Designing a nanobody against a sulfurtransferase

The surface that this nanobody covers on its target, a sulfurtransferase from a Flammeovirgaceae bacterium, is mostly helical and mixes hydrophobic, polar and charged side chains. All structures and outcomes here are computed predictions, and none has been measured in an experiment.

Target sequence: MKEIQDLIKSGSIIIDVRSNEEFREGHVSSSVNIPLNEVVNRIDEFKSIEQPFLLCCLSGHRSEQASEYLQSMNIECVNAGGWQQLQSWLSDHSD

Starting nanobody sequence: EVQLVESGGGLVQAGGSLRLSCVASGITISDEDLAWYRQPPGNERDWVATIIEGVKLYADSVKGRFTVSRDNAKNTLYLQMNSLEPEDTATYYCWDDDYDIWGQGTLVTVSS

Structure prediction before any mutation:
């Protein structure tokens, strides 16, 4: 997605909402892990992150759920989908 | 082998309530990240609610009206839907993250 690429190029932060174990097994190298089950209790951290930021997970469903929840709290963020698809897409658009 | 089967849908008048069930087999529901989605007629599936390690999240459109829960002994996920509106008319699906599987869906029709 062009919008996601533009946000990454501008230095937007990528948050991976998968479990710590999943993240350690492989992730977008520049991403930061905040598991979905911790999002509700760590809202203040999200408010301190420069907005807009990107969310990813395995298939895009958890990051969709997280993005909708955070947006309802007036936190600007974008669902970037699955981390492997995002990583592949970044490789295709990095020339 | 892994299956999710939804039930409890039906026709209900606005302001009414329904409880949907999603019975799982081949997985232990207490170990899973689970969600309810719904697909209004002619539209894409929309996220409704998620339960993950005891934490519950809701879409803004259903917050305060719907409650997700599970009964580990029955290996069943529930969606309690109160104060139903015609806009809640949809086929409701349960979803398991680890297996990326959906149930067959259960139709809820809310009449005005």
């Amino acid at each position: 997605m062009k919008e996601i690429q533009d946000l990454i190029k501008s230095g937007s932060i990528i948050i991976d909402v998968r479990s710590n174990e999943e993240f350690r097994e492989g992730h977008v190298s520049s991403s930061v892990n905040i598991p979905l089950n911790e999002v509700v209790n760590r809202i203040d951290e999200f408010k301190s992150i420069e907005q807009p930021f990107l969310l990813c997970c395995l298939s895009g469903h958890r990051s969709e759920q997280a993005s909708e929840y955070l947006q309802s709290m007036n936190i600007e963020c974008v669902n970037a989908g699955g981390w492997q698809q995002l990583q592949s897409w970044l490789s295709d658009h990095s020339d | 082998e892994v299956q999710l089967v939804e039930s409890g849908g039906g026709l209900v008048q606005a302001g009414g309530s329904l409880r949907l069930s999603c019975v799982a087999s081949g997985i232990t529901i207490s170990d899973e990240d689970l969600a309810w989605y719904r697909q209004p007629p002619g539209n894409e599936r929309d996220w409704v609610a998620t339960i993950i390690e005891g934490v519950k999240l809701y879409a803004d459109s259903v917050k305060g009206r719907f409650t997700v829960s599970r009964d580990n002994a029955k290996n069943t996920l529930y969606l309690q839907m109160n104060s139903l509106e015609p806009e809640d008319t949809a086929t409701y699906y349960c979803w398991d993250d680890d297996y990326d599987i959906w149930g067959q869906g259960t139709l809820v029709t809310v009449s005005s």

Residues are numbered sequentially along each chain, not by an antibody scheme. Every change is in the binder and is made on the best design so far, initially the starting sequence.

Q: What happens with I52E/W95R, in CDR2 and CDR3?

A: Predicted affinity is lower, and the model finds no reliable placement for the binder. Binder Ile52 had rested against target Leu36 and Asn37, and binder Trp95 against target His61. Putting charges in place of these hydrophobic side chains probably spoils the packing, though either could be responsible.

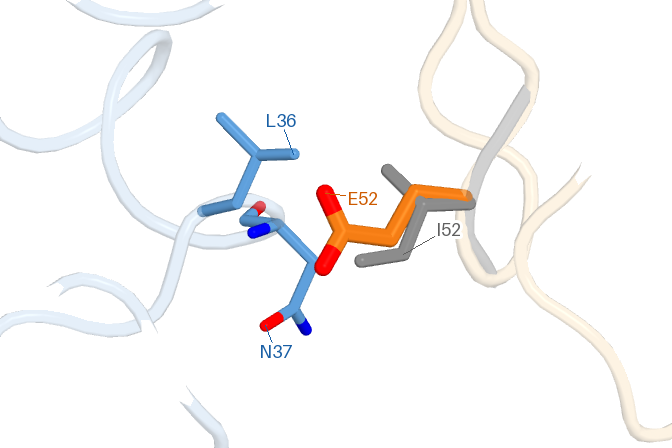
I52E laid onto the earlier pose by target Leu36 and Asn37, with the old side chain gray, the new one orange and target residues blue. The close-ups each come from a single predicted structure, whose polar contacts are dashed; the description keeps to bonds found in a majority of the models.

Q: How does I52F/V55I/L57T, all in CDR2, fare?

A: It comes out behind in the prediction, with an uncertain pose. Binder Val55 had touched target Asn37, and binder Leu57 had lain against target Val40 and Tyr69. The larger side chains at 52 and 55 may crowd the area around Asn37, while threonine may be too short to replace the leucine.

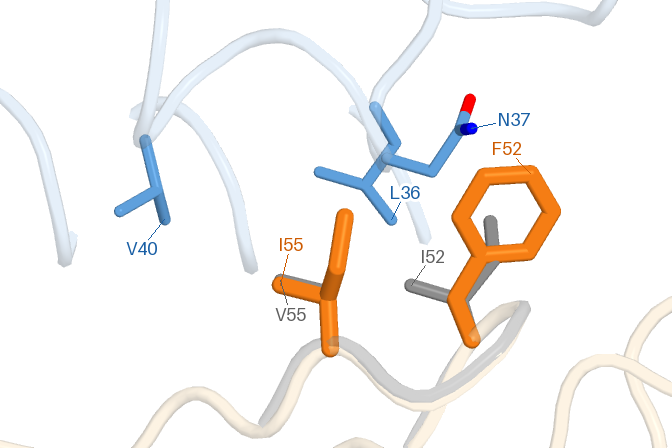
I52F and V55I laid onto the earlier pose, with target Leu36, Asn37 and Val40.

Q: What about D33A/T50I/D97P, one change in each CDR?

A: This design falls behind in the prediction and cannot be placed with confidence. Binder Asp33 had only grazed target Arg62, but Thr50 had hydrogen-bonded to target Gln65 and Asp97 had formed a salt bridge with Arg62. Isoleucine and proline side chains can supply neither bond, a likely reason for the loss.

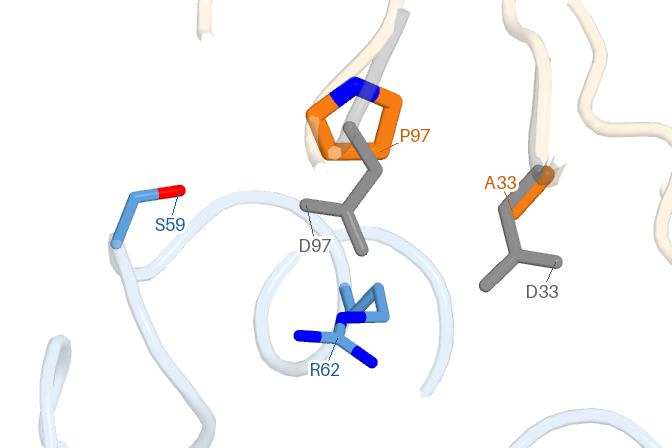
D97P and D33A laid onto the earlier pose, with target Ser59 and Arg62.

Q: What does V55P/D100S, in CDR2 and CDR3, do?

A: It lowers predicted affinity and leaves the binding geometry unresolved. Binder Val55 had packed against target Asn37, while binder Asp100 had just brushed target His61. Proline restricts the backbone and might distort CDR2, but its effect cannot be separated from that of the serine.

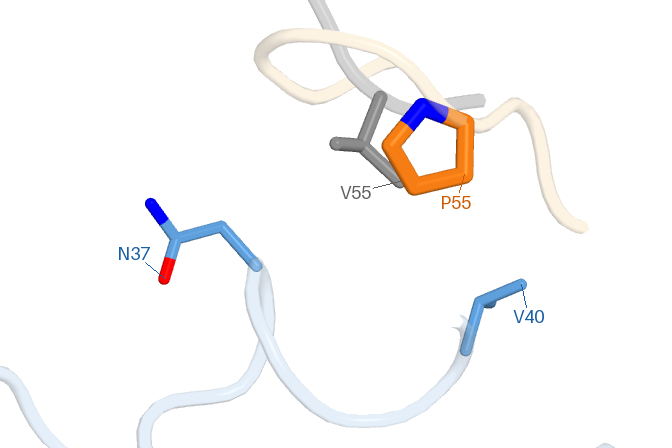
V55P, shown with target Asn37 and Val40.

Q: And L57V/A59L, both in CDR2?

A: The pair comes out behind in the prediction, without a dependable pose. Valine is hydrophobic but shorter than binder Leu57, so it may not reach target Val40 and Tyr69. Binder Ala59 had no lasting contact with the target, and a leucine there may simply add awkward bulk.

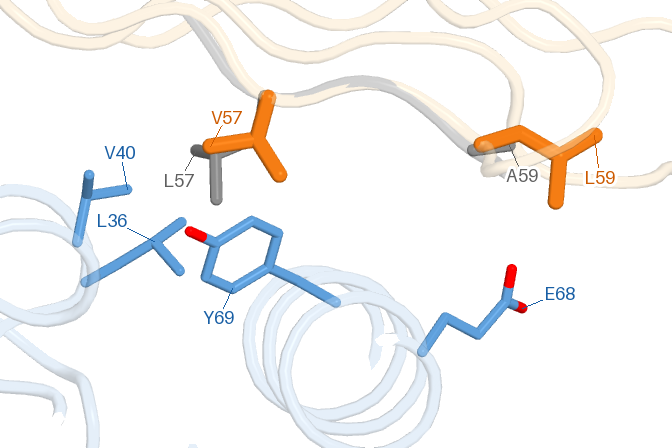
L57V and A59L laid onto the earlier pose, with target Leu36, Val40, Glu68 and Tyr69.

Q: Where does I52V/D100W, in CDR2 and CDR3, land?

A: Predicted affinity is about the same. Binder Val52 keeps the isoleucine's contacts with target Leu36 and Asn37, so a smaller side chain seems acceptable. Binder Trp100 reaches target Leu58 and Ser59, and the framework's Trp102 now meets target His61. These added contacts bring no clear gain, and the changes are not kept.

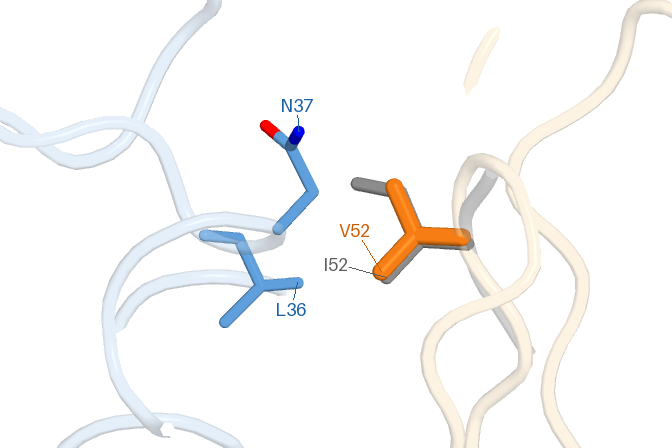
I52V, shown with target Leu36 and Asn37.

Q: What follows from T50A/L57Q in CDR2?

A: Lower predicted affinity, and no trustworthy model of the complex. Alanine lacks the hydroxyl that binder Thr50 offered target Gln65. Glutamine at binder position 57 brings a polar amide to where leucine met target Val40 and Tyr69. Either could account for the result.

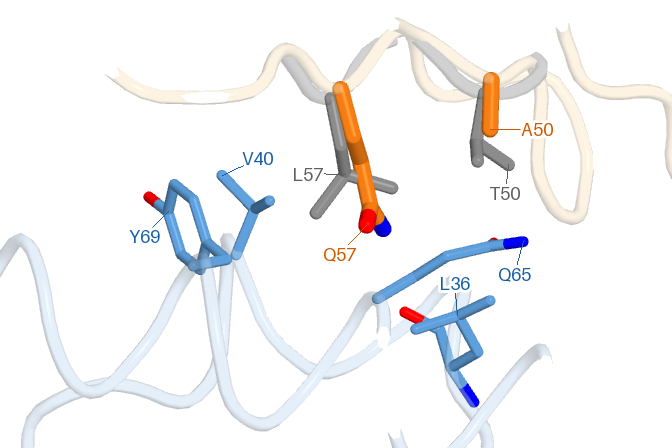
L57Q and T50A laid onto the earlier pose, with target Leu36, Val40, Gln65 and Tyr69.

Q: How does I52W/D97K, in CDR2 and CDR3, compare?

A: In the prediction it comes out behind, and its pose is in doubt. Tryptophan may be too large for binder position 52, beside target Leu36 and Asn37. Lysine reverses the charge of binder Asp97, probably turning attraction to target Arg62 into repulsion.

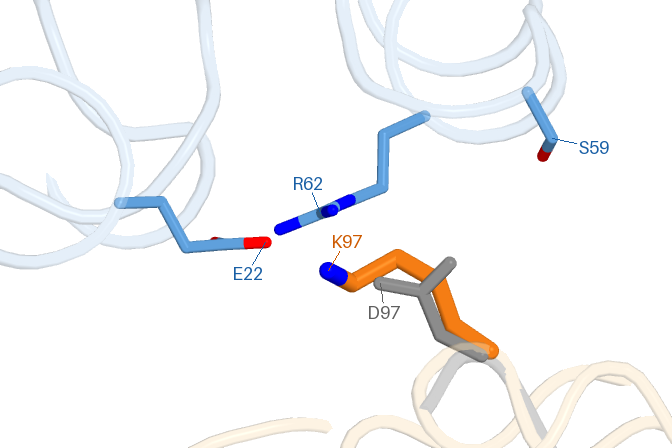
D97K laid onto the earlier pose, with target Glu22, Ser59 and Arg62.

Q: What is the effect of T50M/L57E in CDR2?

A: Predicted affinity drops, and the model cannot settle on a placement. Methionine cannot stand in for the hydroxyl of binder Thr50 at target Gln65. Glutamate at binder position 57 would press a charge against target Val40 and Tyr69, which is likely to be costly.

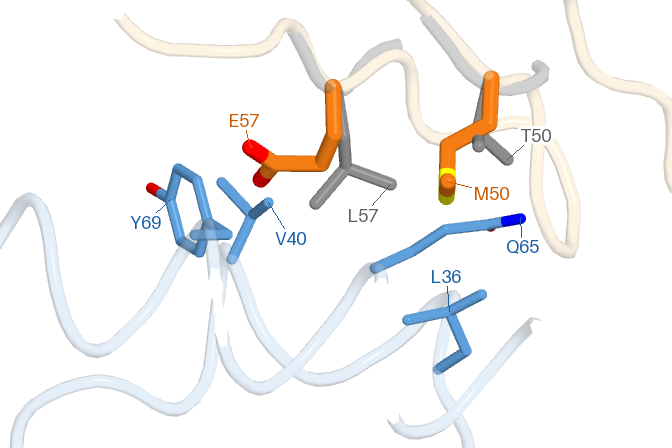
L57E and T50M laid onto the earlier pose, with target Leu36, Val40, Gln65 and Tyr69.

Q: What about E53D/V55T, also in CDR2?

A: It comes out level in the prediction. Binder Asp53 packs against target Asn37 and hydrogen-bonds to it, as the glutamate did. Binder Thr55, shaped much like valine, keeps its Asn37 contact, adds a hydrogen bond to that residue's backbone and touches target Val40. A new hydrogen bond may only replace one to water, which could explain the tie. The starting design stays.

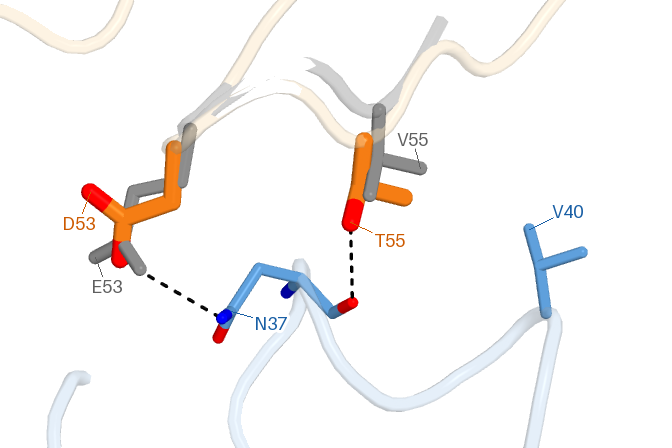
V55T and E53D, shown with target Asn37 and Val40.

Q: How does I52K/W95Q, in CDR2 and CDR3, turn out?

A: Its predicted affinity is lower, with no clear pose. Lysine puts a long, charged side chain where binder Ile52 met target Leu36, and glutamine removes the broad ring that binder Trp95 laid against target His61. As with I52E/W95R, the two effects cannot be told apart.

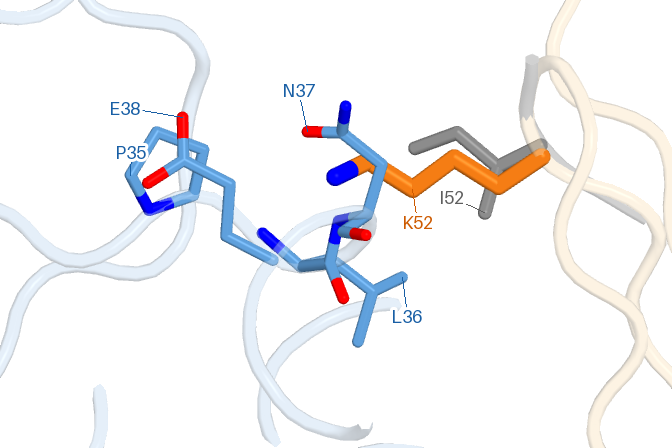
I52K laid onto the earlier pose, with target Pro35, Leu36, Asn37 and Glu38.

Q: What comes of D33H/I52V/V55Q, in CDR1 and CDR2?

A: Predicted affinity is essentially unchanged, so none of these is kept. Where binder Asp33 hardly reached the target, His33 packs against target Leu36 and Arg62 and hydrogen-bonds to Gln65. Binder Val52 still meets Leu36 and Asn37, and Gln55 still meets Asn37. The contacts do not explain why the histidine's extra interactions yield no net benefit.

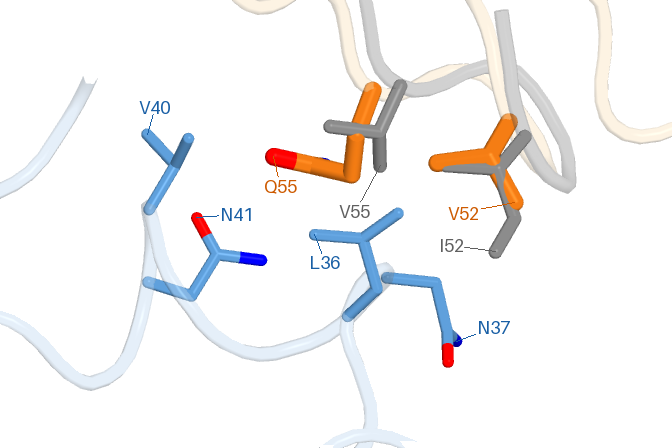
I52V and V55Q, shown with target Leu36, Asn37, Val40 and Asn41.

Q: What happens with E32K/D33I, both in CDR1?

A: Predicted affinity is much higher, and this becomes the best design so far. Binder Ile33 packs against target Arg62, which the aspartate only grazed, while binder position 32 makes no sustained contact before or after. Binder Trp102 gains contact with target His61, although Ile52 loses its packing on target Leu36 and Glu53 its packing on Asn37.

Isoleucine may suit this spot because arginine has a hydrocarbon stem as well as a charged tip. The pair also makes the binder less negative, which could help against an acidic target. Neither change is tested alone, so neither can claim the gain.

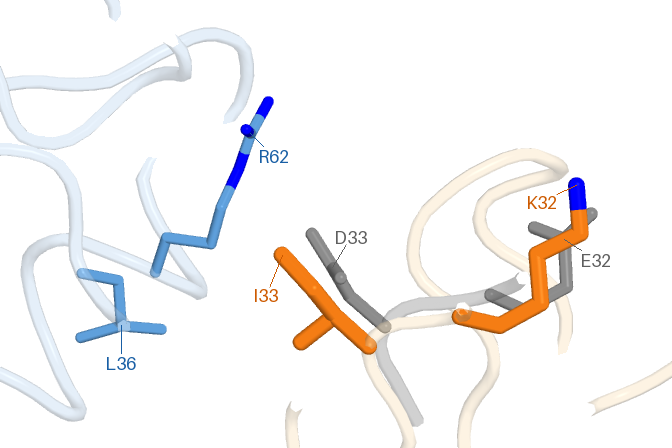
D33I and E32K, shown with target Leu36 and Arg62.

Q: On this new base, what does K56T/D98E, in CDR2 and CDR3, do?

A: It comes out ahead in the prediction, and both changes are carried forward. Binder Thr56 only skims target Val40, where the lysine had no regular contact, and binder position 98 has no steady partner as either aspartate or glutamate. The contacts offer little explanation for this gain.

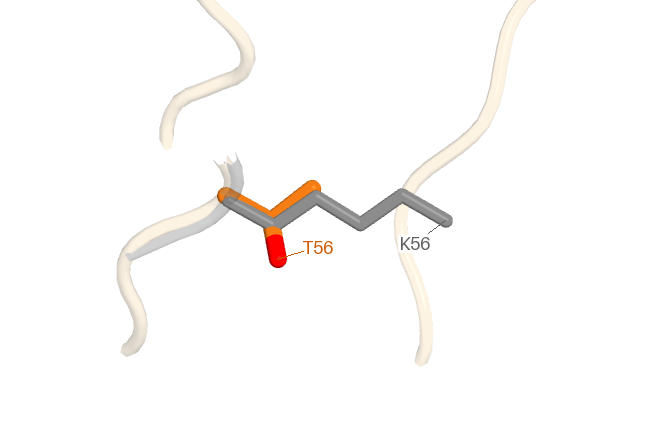
K56T, with no target residue near enough to be drawn.

Q: How does I52G/L57M/Y58E, all in CDR2, fare?

A: Predicted affinity is higher, making it the best design so far. Binder Met57 keeps the leucine's contacts with target Val40 and Tyr69 and also reaches Leu36. Binder Gly52 gives up most of the isoleucine's contact with target Asn37, and Glu58 brushes Tyr69 as lightly as the tyrosine did.

Elsewhere in the binder, Glu53 gains a backbone hydrogen bond with Asn37, Val55 packs against Asn37, and Ile33 leaves target Arg62. Glycine may let the loop resettle while the long, flexible methionine covers the hydrophobic patch, but the three changes are only tested together.

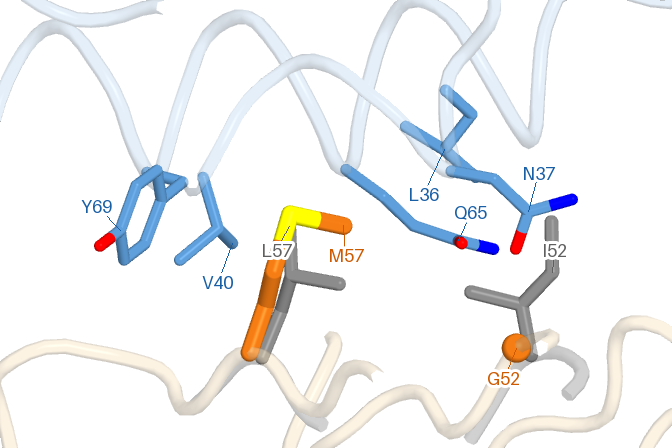
L57M and I52G, shown with target Leu36, Asn37, Val40, Gln65 and Tyr69.

Q: And A35V/T50L, in CDR1 and CDR2?

A: It comes out far behind in the prediction, with no credible pose, and is discarded. Binder Ala35 had lightly touched target Gln65, and Thr50 had both packed against it and hydrogen-bonded to it. Two larger hydrophobic side chains probably crowd the glutamine while removing a polar partner.

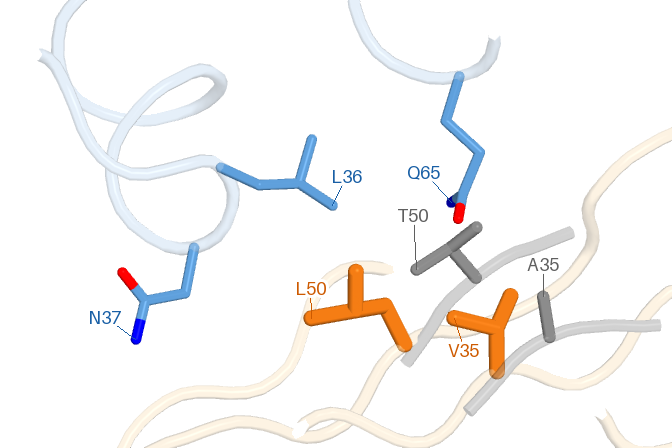
T50L and A35V laid onto the earlier pose, with target Leu36, Asn37 and Gln65.

The best design overall carries E32K/D33I/I52G/K56T/L57M/Y58E/D98E. Its predicted affinity is much higher than that of the starting nanobody, and its interface is modelled with confidence.

Final nanobody sequence: EVQLVESGGGLVQAGGSLRLSCVASGITISDKILAWYRQPPGNERDWVATIGEGVTMEADSVKGRFTVSRDNAKNTLYLQMNSLEPEDTATYYCWDDEYDIWGQGTLVTVSS

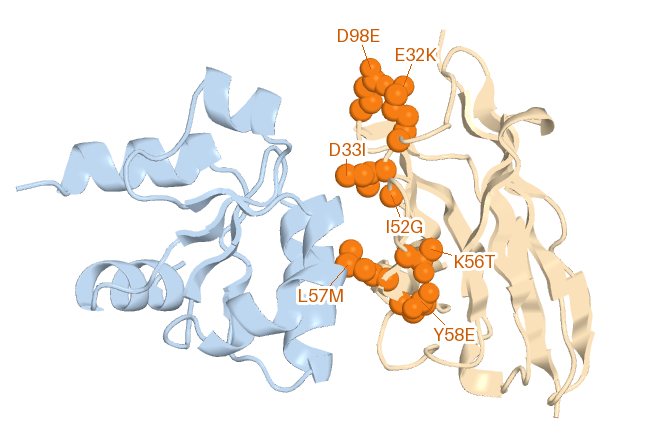
The whole final complex, with the target pale blue, the binder pale orange and side chains that differ from the start as orange spheres.

What does this target want from a binder? Around target Gln65, the predictions favor hydrogen-bonding partners: binder Thr50 and the framework's Tyr37, which also bonds to Glu64. Every design that replaces Thr50 with a nonpolar residue falls behind, though always alongside other changes. Binder Trp47 packs against target Gln65, Glu68 and Tyr69, while Asp60 and Lys63 meet target Ser72. These framework residues are never varied.

Over target Leu36, Val40 and Tyr69, the predictions favor a long hydrophobic side chain at binder position 57, methionine or leucine, supported in the final design by Ile33 against Leu36. Near target Asn37, binder position 52 can be as small as glycine, 53 accepts either acidic residue, and 55 tolerates valine, threonine or glutamine. They also favor keeping binder Asp97 opposite target Arg62 and Trp95 against target His61, which in the final design also packs with Trp102 and hydrogen-bonds to Asp100.

With the caution that every design combines changes, the predictions argue against aromatic or charged residues at binder position 52, short or polar ones at 57, proline at 55, and loss of the Thr50 hydroxyl, the Trp95 ring or the Asp97 negative charge.